Designing a minibinder for a DUF4411 family protein

How can a small protein grip a surface where acidic and oily side chains sit side by side? This largely helical site on a DUF4411 family protein from Actinomycetes poses that problem: covering nonpolar groups is favorable, but taking water away from nearby charges is costly unless they find new partners. All structures and binding effects described here are inferred by computation, not measured.

The target sequence: MYLIDANAFIEASRHYYSFNLAPRYWSWLYEQSVAGTVGSIKAVYDEIADGDDDLSAWVRDNTPEEFWLEEDDDSVAAIIDLATWATGPTRQFTQAAIDEFMASADLRLVAQARALGATVITREVPNAESKKRVKLPDAAAAVGVSCVQPFQAYERLGLRFA

The starting minibinder, 90 residues long: MAKFKWRKVLERLEELIEEYREDPDPHTARVVLIALKFLLKHMPKEADDDGDEDEDLESLYNSLKREARRIERFLKREERRERRRRRRRR

Folding the sequences together gives this model.
């Protein structure tokens, strides 16, 4: 199972697969949502769904409730582990970076992926030297969660435009 | 999820709460606060629909809620102290 981050959704709609030019991406994503092979988290839904653009409408109208995962025991345990890692001495993140990470959908997404044994779809790249921002792939690695770039995930899942 | 195992989360959290109480530290306080807020959101917070639940559940919920409020106040005080130290250095 794969979990898609908020930025991957937003960039898909704004830059890579506009609804007018690449409707096949969105119909394919609908198929994955029904099949349960791609999902995301409630925090990502909350970030996207209150808008008034095409993406906001699509997530409200075209995703089953099961697509938007909510926290459980295992994801809360992972949140605690991620918080301990981020505030610990190993990476020495700035206080601003910790605060931003602890408030973010990224924290909750990685935690949910850990709980499910899922892979995160993200365009972010790791940076072991980053102190002013907690990078999603670095947080994922800290709890044994795999990340994959959108292009590779979509190819693995059979996205084809012809 | 219908089967949230909040008691297991509380068990893991109790060691961090004790560490925080013995030596209050903003980083530990933030970890504890996040876990407390999540626990409070997902545990039964009212006894009205859970009539067969332990009556102590409401007392536990209120105790955890008070702890979260204490930690929030601690973090706000630490934030104000940090702002004042930055102003003096400038």
């Amino acid at each position: 199972m794969y979990l898609i981050d908020a930025n991957a959704f937003i960039e898909a709609s704004r830059h890579y697969y506009s609804f007018n030019l690449a409707p096949r991406y969105w119909s394919w994503l609908y198929e994955q949502s029904v099949a349960g092979t791609v999902g995301s988290i409630k925090a990502v839904y909350d970030e996207i769904a209150d808008g008034d653009d095409d993406l906001s409408a699509w997530v409200r109208d075209n995703t089953p409730e099961e697509f938007w995962l909510e926290e459980d025991d295992d994801s809360v345990a992972a949140i605690i582990d991620l918080a301990t890692w981020a505030t610990g001495p190993t990476r020495q993140f700035t206080q601003a970076a910790i605060d931003e990470f602890m408030a973010s959908a990224d924290l909750r997404l990685v935690a949910q992926a850990r709980a499910l044994g899922a892979t995160v779809i993200t365009r972010e790249v790791p940076n072991a030297e980053s102190k002013k921002r907690v990078k999603l792939p670095d947080a994922a690695a800290a709890v044994g969660v795999s990340c994959v770039q959108p292009f590779q995930a979509y190819e693995r899942l059979g996205l084809r435009f012809a | 999820m219908a089967k949230f195992k909040w008691r297991k989360v509380l068990e893991r959290l109790e060691e961090l709460i004790e560490e925080y109480r013995e030596d209050p530290d903003p980083h530990t306080a933030r970890v504890v606060l996040i876990a407390l807020k999540f626990l409070l959101k997902h545990m039964p917070k009212e006894a009205d629909d859970d009539g067969d639940e332990d009556e102590d559940l409401e007392s536990l919920y209120n105790s955890l809620k008070r702890e979260a409020r204490r930690i929030e106040r601690f973090l706000k005080r630490e934030e104000r102290r940090e702002r004042r130290r930055r102003r003096r250095r400038r």

Each candidate makes one mutation in the parent, meaning the best binder so far.

What does K5R do? Binder K5 lies in a loop, and its contacts are unknown because the starting design cannot be reliably placed on the target.

Prediction: Modelled binding is about the same, and the placement remains uncertain. Exchanging one long, positive side chain for another probably alters too little to matter. The starting design stays the parent.

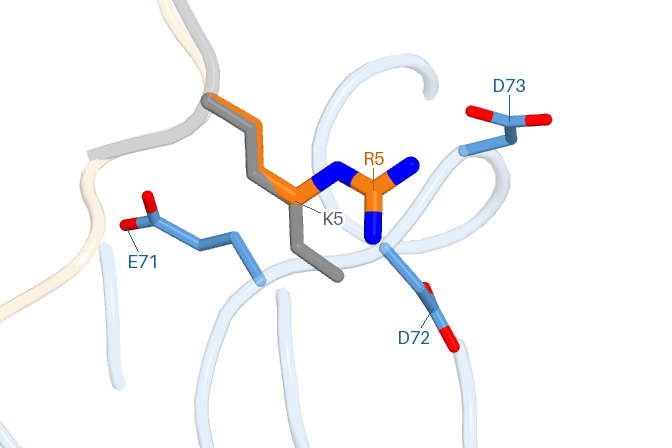
K5R, with the old binder laid onto the new pose, showing the old side chain in gray, the new one in orange and target E71, D72 and D73 in blue. Dashes in these pictures mark polar contacts in a single prediction; the text goes by what most predictions agree on, which may be fewer bonds.

What happens with F38T? It replaces a large aromatic residue in the binder's second helix, again without assignable contacts, with a small polar one.

Prediction: Predicted affinity rises sharply, and this candidate becomes the parent. The binder now adopts a defined pose, with T38 resting against target V76 and hydrogen bonding to target R108. Threonine offers both a methyl group and a hydroxyl, which plausibly suits this border between nonpolar and charged surface. Phenylalanine lacks the hydroxyl and may be too bulky.

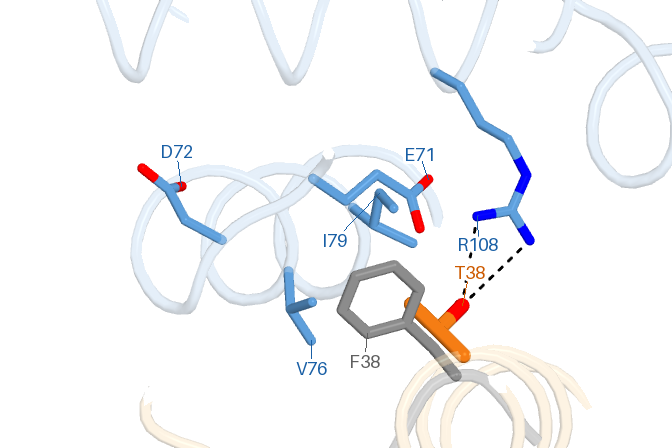
F38T beside target E71, D72, V76, I79 and R108.

How does V9P fare? Binder V9, in the first helix, lies against target D73 and V76.

Prediction: The candidate underperforms the parent in silico and is dropped. P9 keeps those neighbors and adds target A77, but the pose shifts. Binder T38 gains contact with target I79 and binder H42 with target V76, while binder F4 loses target E71, D72 and V76. Proline cannot donate a backbone hydrogen bond, so it may distort the helix and pull the adjoining loop away.

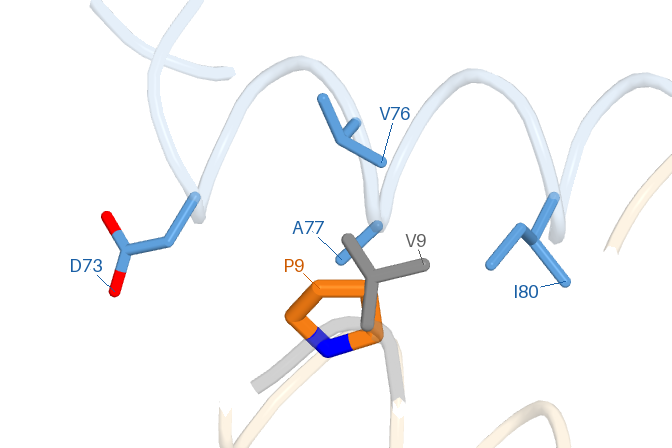
V9P with target D73, V76, A77 and I80, the old binder laid onto the new pose.

What follows from R12K? In the first helix, binder R12 touches target A77 and I80 and forms a salt bridge with target D81.

Prediction: Computed affinity holds about level, so R12 stays. K12 retains only the contact with target I80, which suggests that the salt bridge adds little net benefit, as is common for charge pairs exposed to water.

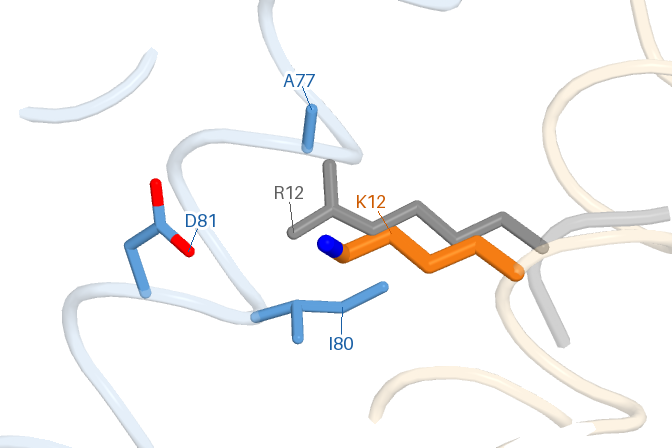
R12K near target A77, I80 and D81.

And R12H? This puts a shorter, mostly neutral ring in place of the arginine that reaches target A77, I80 and D81.

Prediction: Again predicted binding is essentially unchanged, and the parent is kept. H12 makes no lasting contact with the target, so the interface appears able to manage without the arginine's interactions.

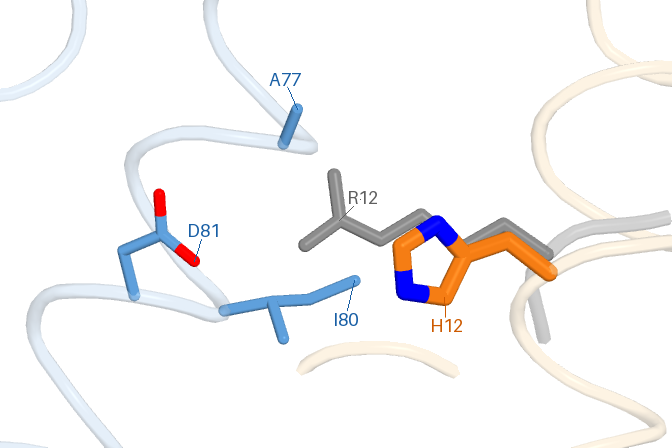
R12H near target A77, I80 and D81.

What is the effect of H42Y? Binder H42, in the second helix, sits against target E71 and hydrogen bonds to it.

Prediction: Predicted binding is far weaker, and H42 is retained. The candidate has no dependable pose. Tyrosine can also donate a hydrogen bond, but its hydroxyl lies farther out on a larger ring, so it may not fit where histidine meets the glutamate.

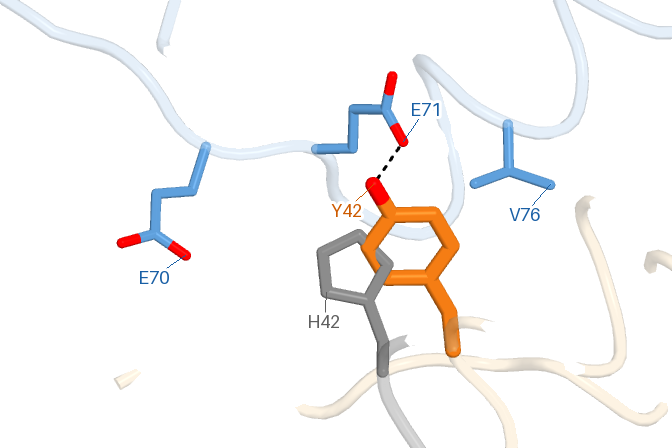
H42Y alongside target E70, E71 and V76.

What comes of V31H? Binder V31, also in the second helix, touches target A83.

Prediction: Modelled affinity falls steeply, and the mutation is discarded. The binder can no longer be placed with confidence. A likely explanation is that valine fits closely against the small alanine, whereas histidine brings extra bulk and polar nitrogens to a nonpolar contact.

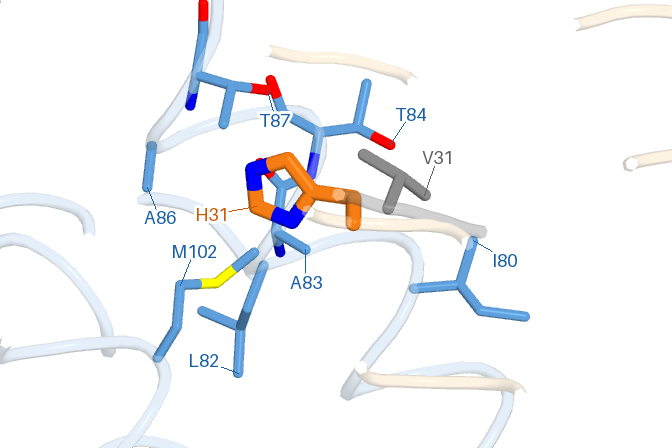
V31H laid onto the earlier design's pose, with target I80, L82, A83, T84, A86, T87 and M102.

How does R12V compare? A short, branched hydrocarbon replaces the binder arginine next to target A77, I80 and D81.

Prediction: This candidate underperforms by a wide margin in silico, has no reliable pose and is set aside. Lost contacts alone do not explain it, since histidine gives them up without penalty. Perhaps valine, which branches next to the backbone and is a poor helix former, unsettles this stretch of the first helix.

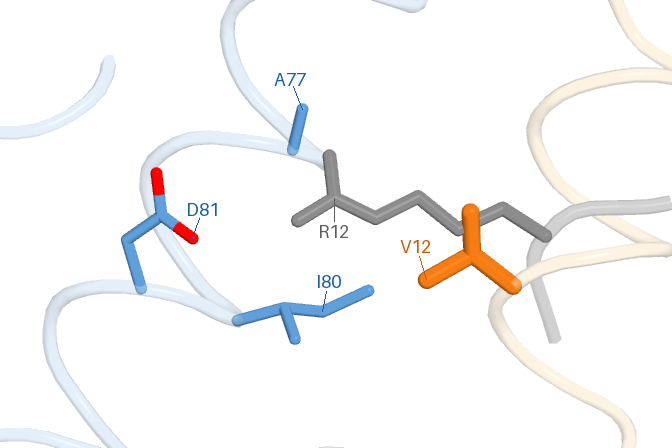
R12V near target A77, I80 and D81.

What about V31I? It adds one carbon to the binder valine facing target A83.

Prediction: Predicted affinity falls, so V31 remains. I31 touches target T84 as well as A83, yet the wider contact brings no benefit. Taken with the histidine result, this suggests there is little spare room here, even for a nonpolar side chain.

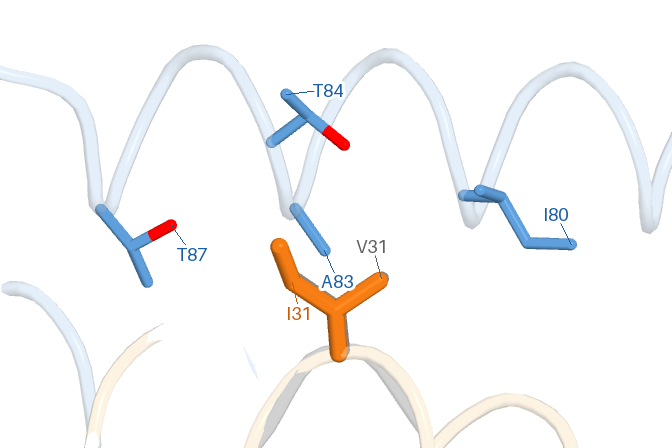
V31I with target I80, A83, T84 and T87.

What does H27N do? Binder H27, in the second helix, leans on target T87 and hydrogen bonds to its backbone.

Prediction: Predicted binding is stronger, and H27N joins F38T in the parent. N27 makes the same contacts as histidine, so they do not account for the gain. The smaller amide may simply form the hydrogen bond with less strain.

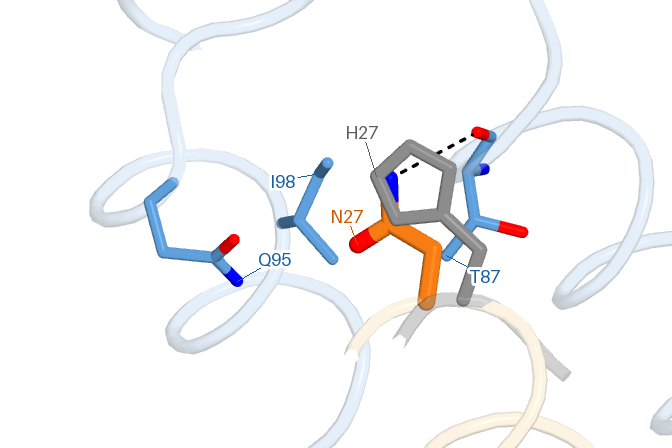
H27N beside target T87, Q95 and I98.

How does R30H fare? From the second helix, binder R30 lies against target Q95, hydrogen bonds to it and forms a salt bridge with target D99.

Prediction: Computed affinity falls, and the parent stands. H30 keeps the hydrogen bond and touches target T87 and I98, but the salt bridge disappears, and binder T38 loses contact with target V76. Histidine probably lacks the reach and steady positive charge to pair with target D99.

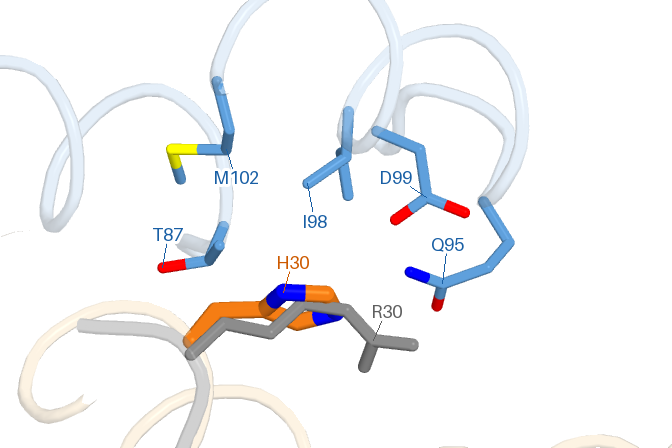
R30H among target T87, Q95, I98, D99 and M102.

What does R12K do now that the parent carries N27? Here binder R12 hydrogen bonds to the backbone of target A77, touches target I80 and pairs with target D81.

Prediction: The two designs are about even in silico, and R12 stays. K12 keeps the I80 contact and, this time, the salt bridge. The backbone hydrogen bond it loses seems dispensable.

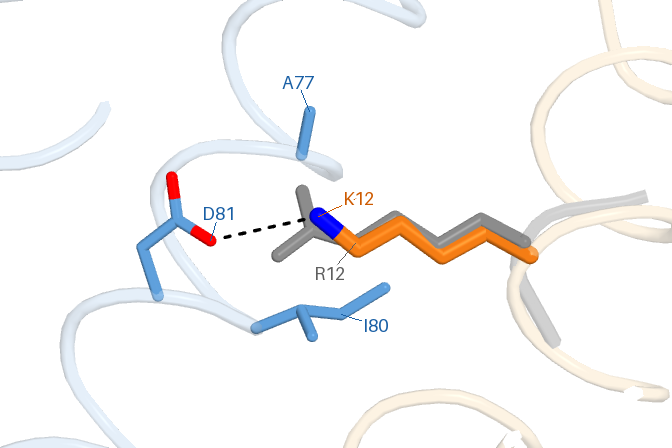
R12K with target A77, I80 and D81.

What follows from E53K? This reverses the charge of a binder loop residue that has no persistent contact with the target.

Prediction: Expected affinity hardly moves, and the mutation is not carried forward. K53 also stays clear of the target, while binder I34 loses contact with target M102 at no evident cost. The new positive charge is probably too distant to benefit from the acidic site.

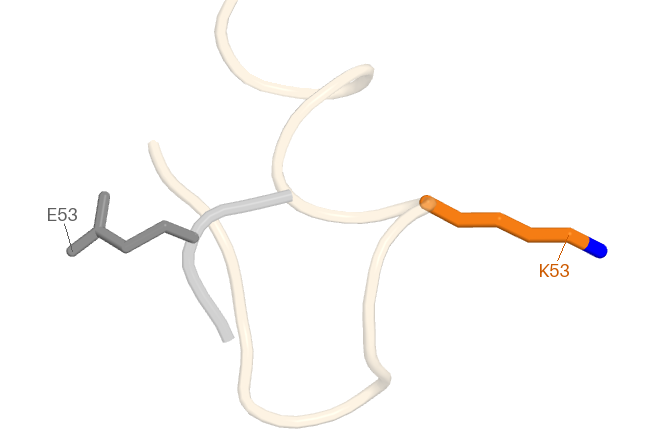
E53K, the old binder laid onto the new pose, with no target residue close enough to draw.

What happens with R30K? Lysine replaces the binder arginine that engages target Q95 and D99.

Prediction: The candidate outperforms the parent in silico and takes its place. K30 no longer lies against target Q95 but keeps the hydrogen bond to it and the salt bridge with target D99. Binder N27 also gains a hydrogen bond to Q95. Unlike histidine, lysine preserves charge and reach, and its slimmer tip may leave room for the neighboring asparagine.

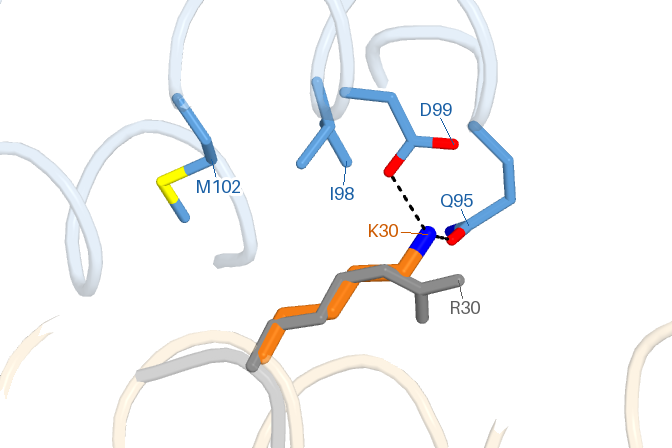
R30K among target Q95, I98, D99 and M102.

What is the effect of S59E? Binder S59 sits in the third helix, without a regular partner on the target.

Prediction: There is no appreciable change in modelled binding, so S59 stays. E59 finds no partner either, and its negative charge presumably lies too far from the acidic site to be repelled.

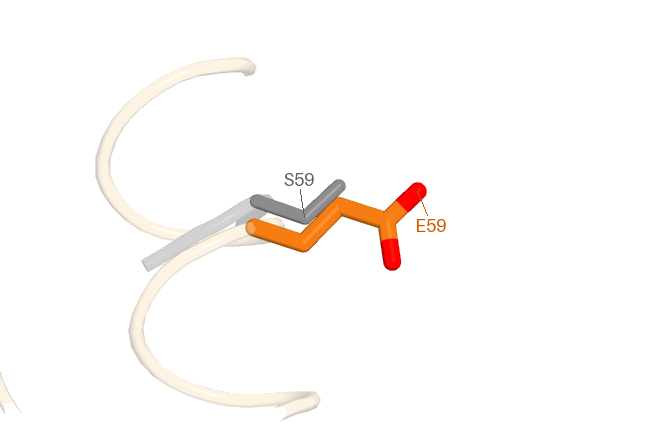
S59E, with no target residue close enough to draw.

How does V9L compare? It lengthens the binder's first-helix valine that meets target D73 and V76.

Prediction: Predicted affinity stays much the same, and the parent is kept. L9 touches only target V76. Elsewhere, binder T38 loses its hydrogen bond to target R108, while binder K41 is no longer close to that residue's like charge. The loss and the relief may offset each other, and leucine, unlike proline, sits comfortably in a helix.

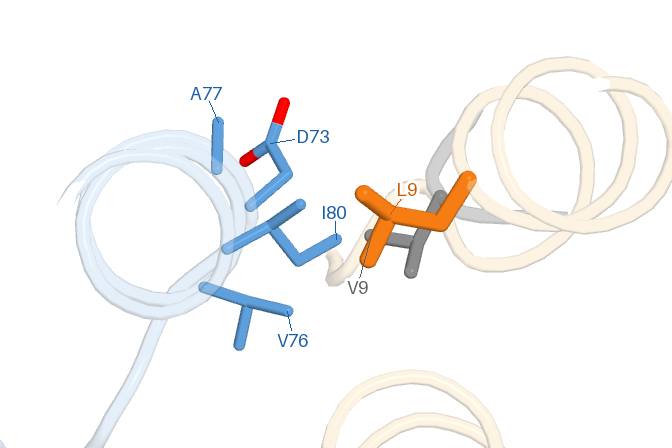
V9L beside target D73, V76, A77 and I80.

Which design comes out best overall? It is the one carrying F38T, H27N and R30K, with a confidently modelled interface and far stronger predicted binding than the start.

Its sequence: MAKFKWRKVLERLEELIEEYREDPDPNTAKVVLIALKTLLKHMPKEADDDGDEDEDLESLYNSLKREARRIERFLKREERRERRRRRRRR

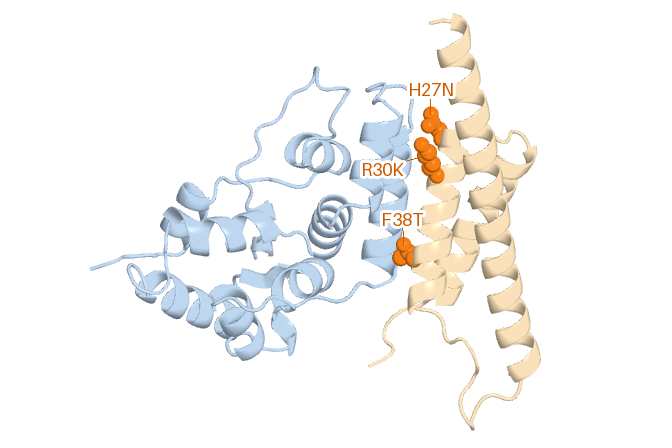
The whole final complex, with the target pale blue, the binder pale orange and the side chains changed by F38T, H27N and R30K as orange spheres.

What does this target want from a binder? The predictions favor nonpolar side chains along its hydrophobic strip: binder F4 and V9 on target V76, binder L16 and A35 on target I80, binder I34 on target I79 and M102, and a compact binder V31 on target A83 and T87.

Around that strip, they favor polar groups of matching size on the binder's second helix. Threonine at 38, beside target V76 and R108, brings the largest predicted gain, and histidine at 42 pairs with target E71. At the other end, asparagine at 27 meets target T87 and Q95, while a long positive side chain at 30, preferably lysine, reaches target D99.

The predictions disfavor phenylalanine at binder position 38, tyrosine at 42, extra bulk at 31, histidine at 30, proline at 9 and valine at 12, although 12 accepts arginine, lysine or histidine. The charge changes away from the interface, at 53 and 59, bring no predicted benefit.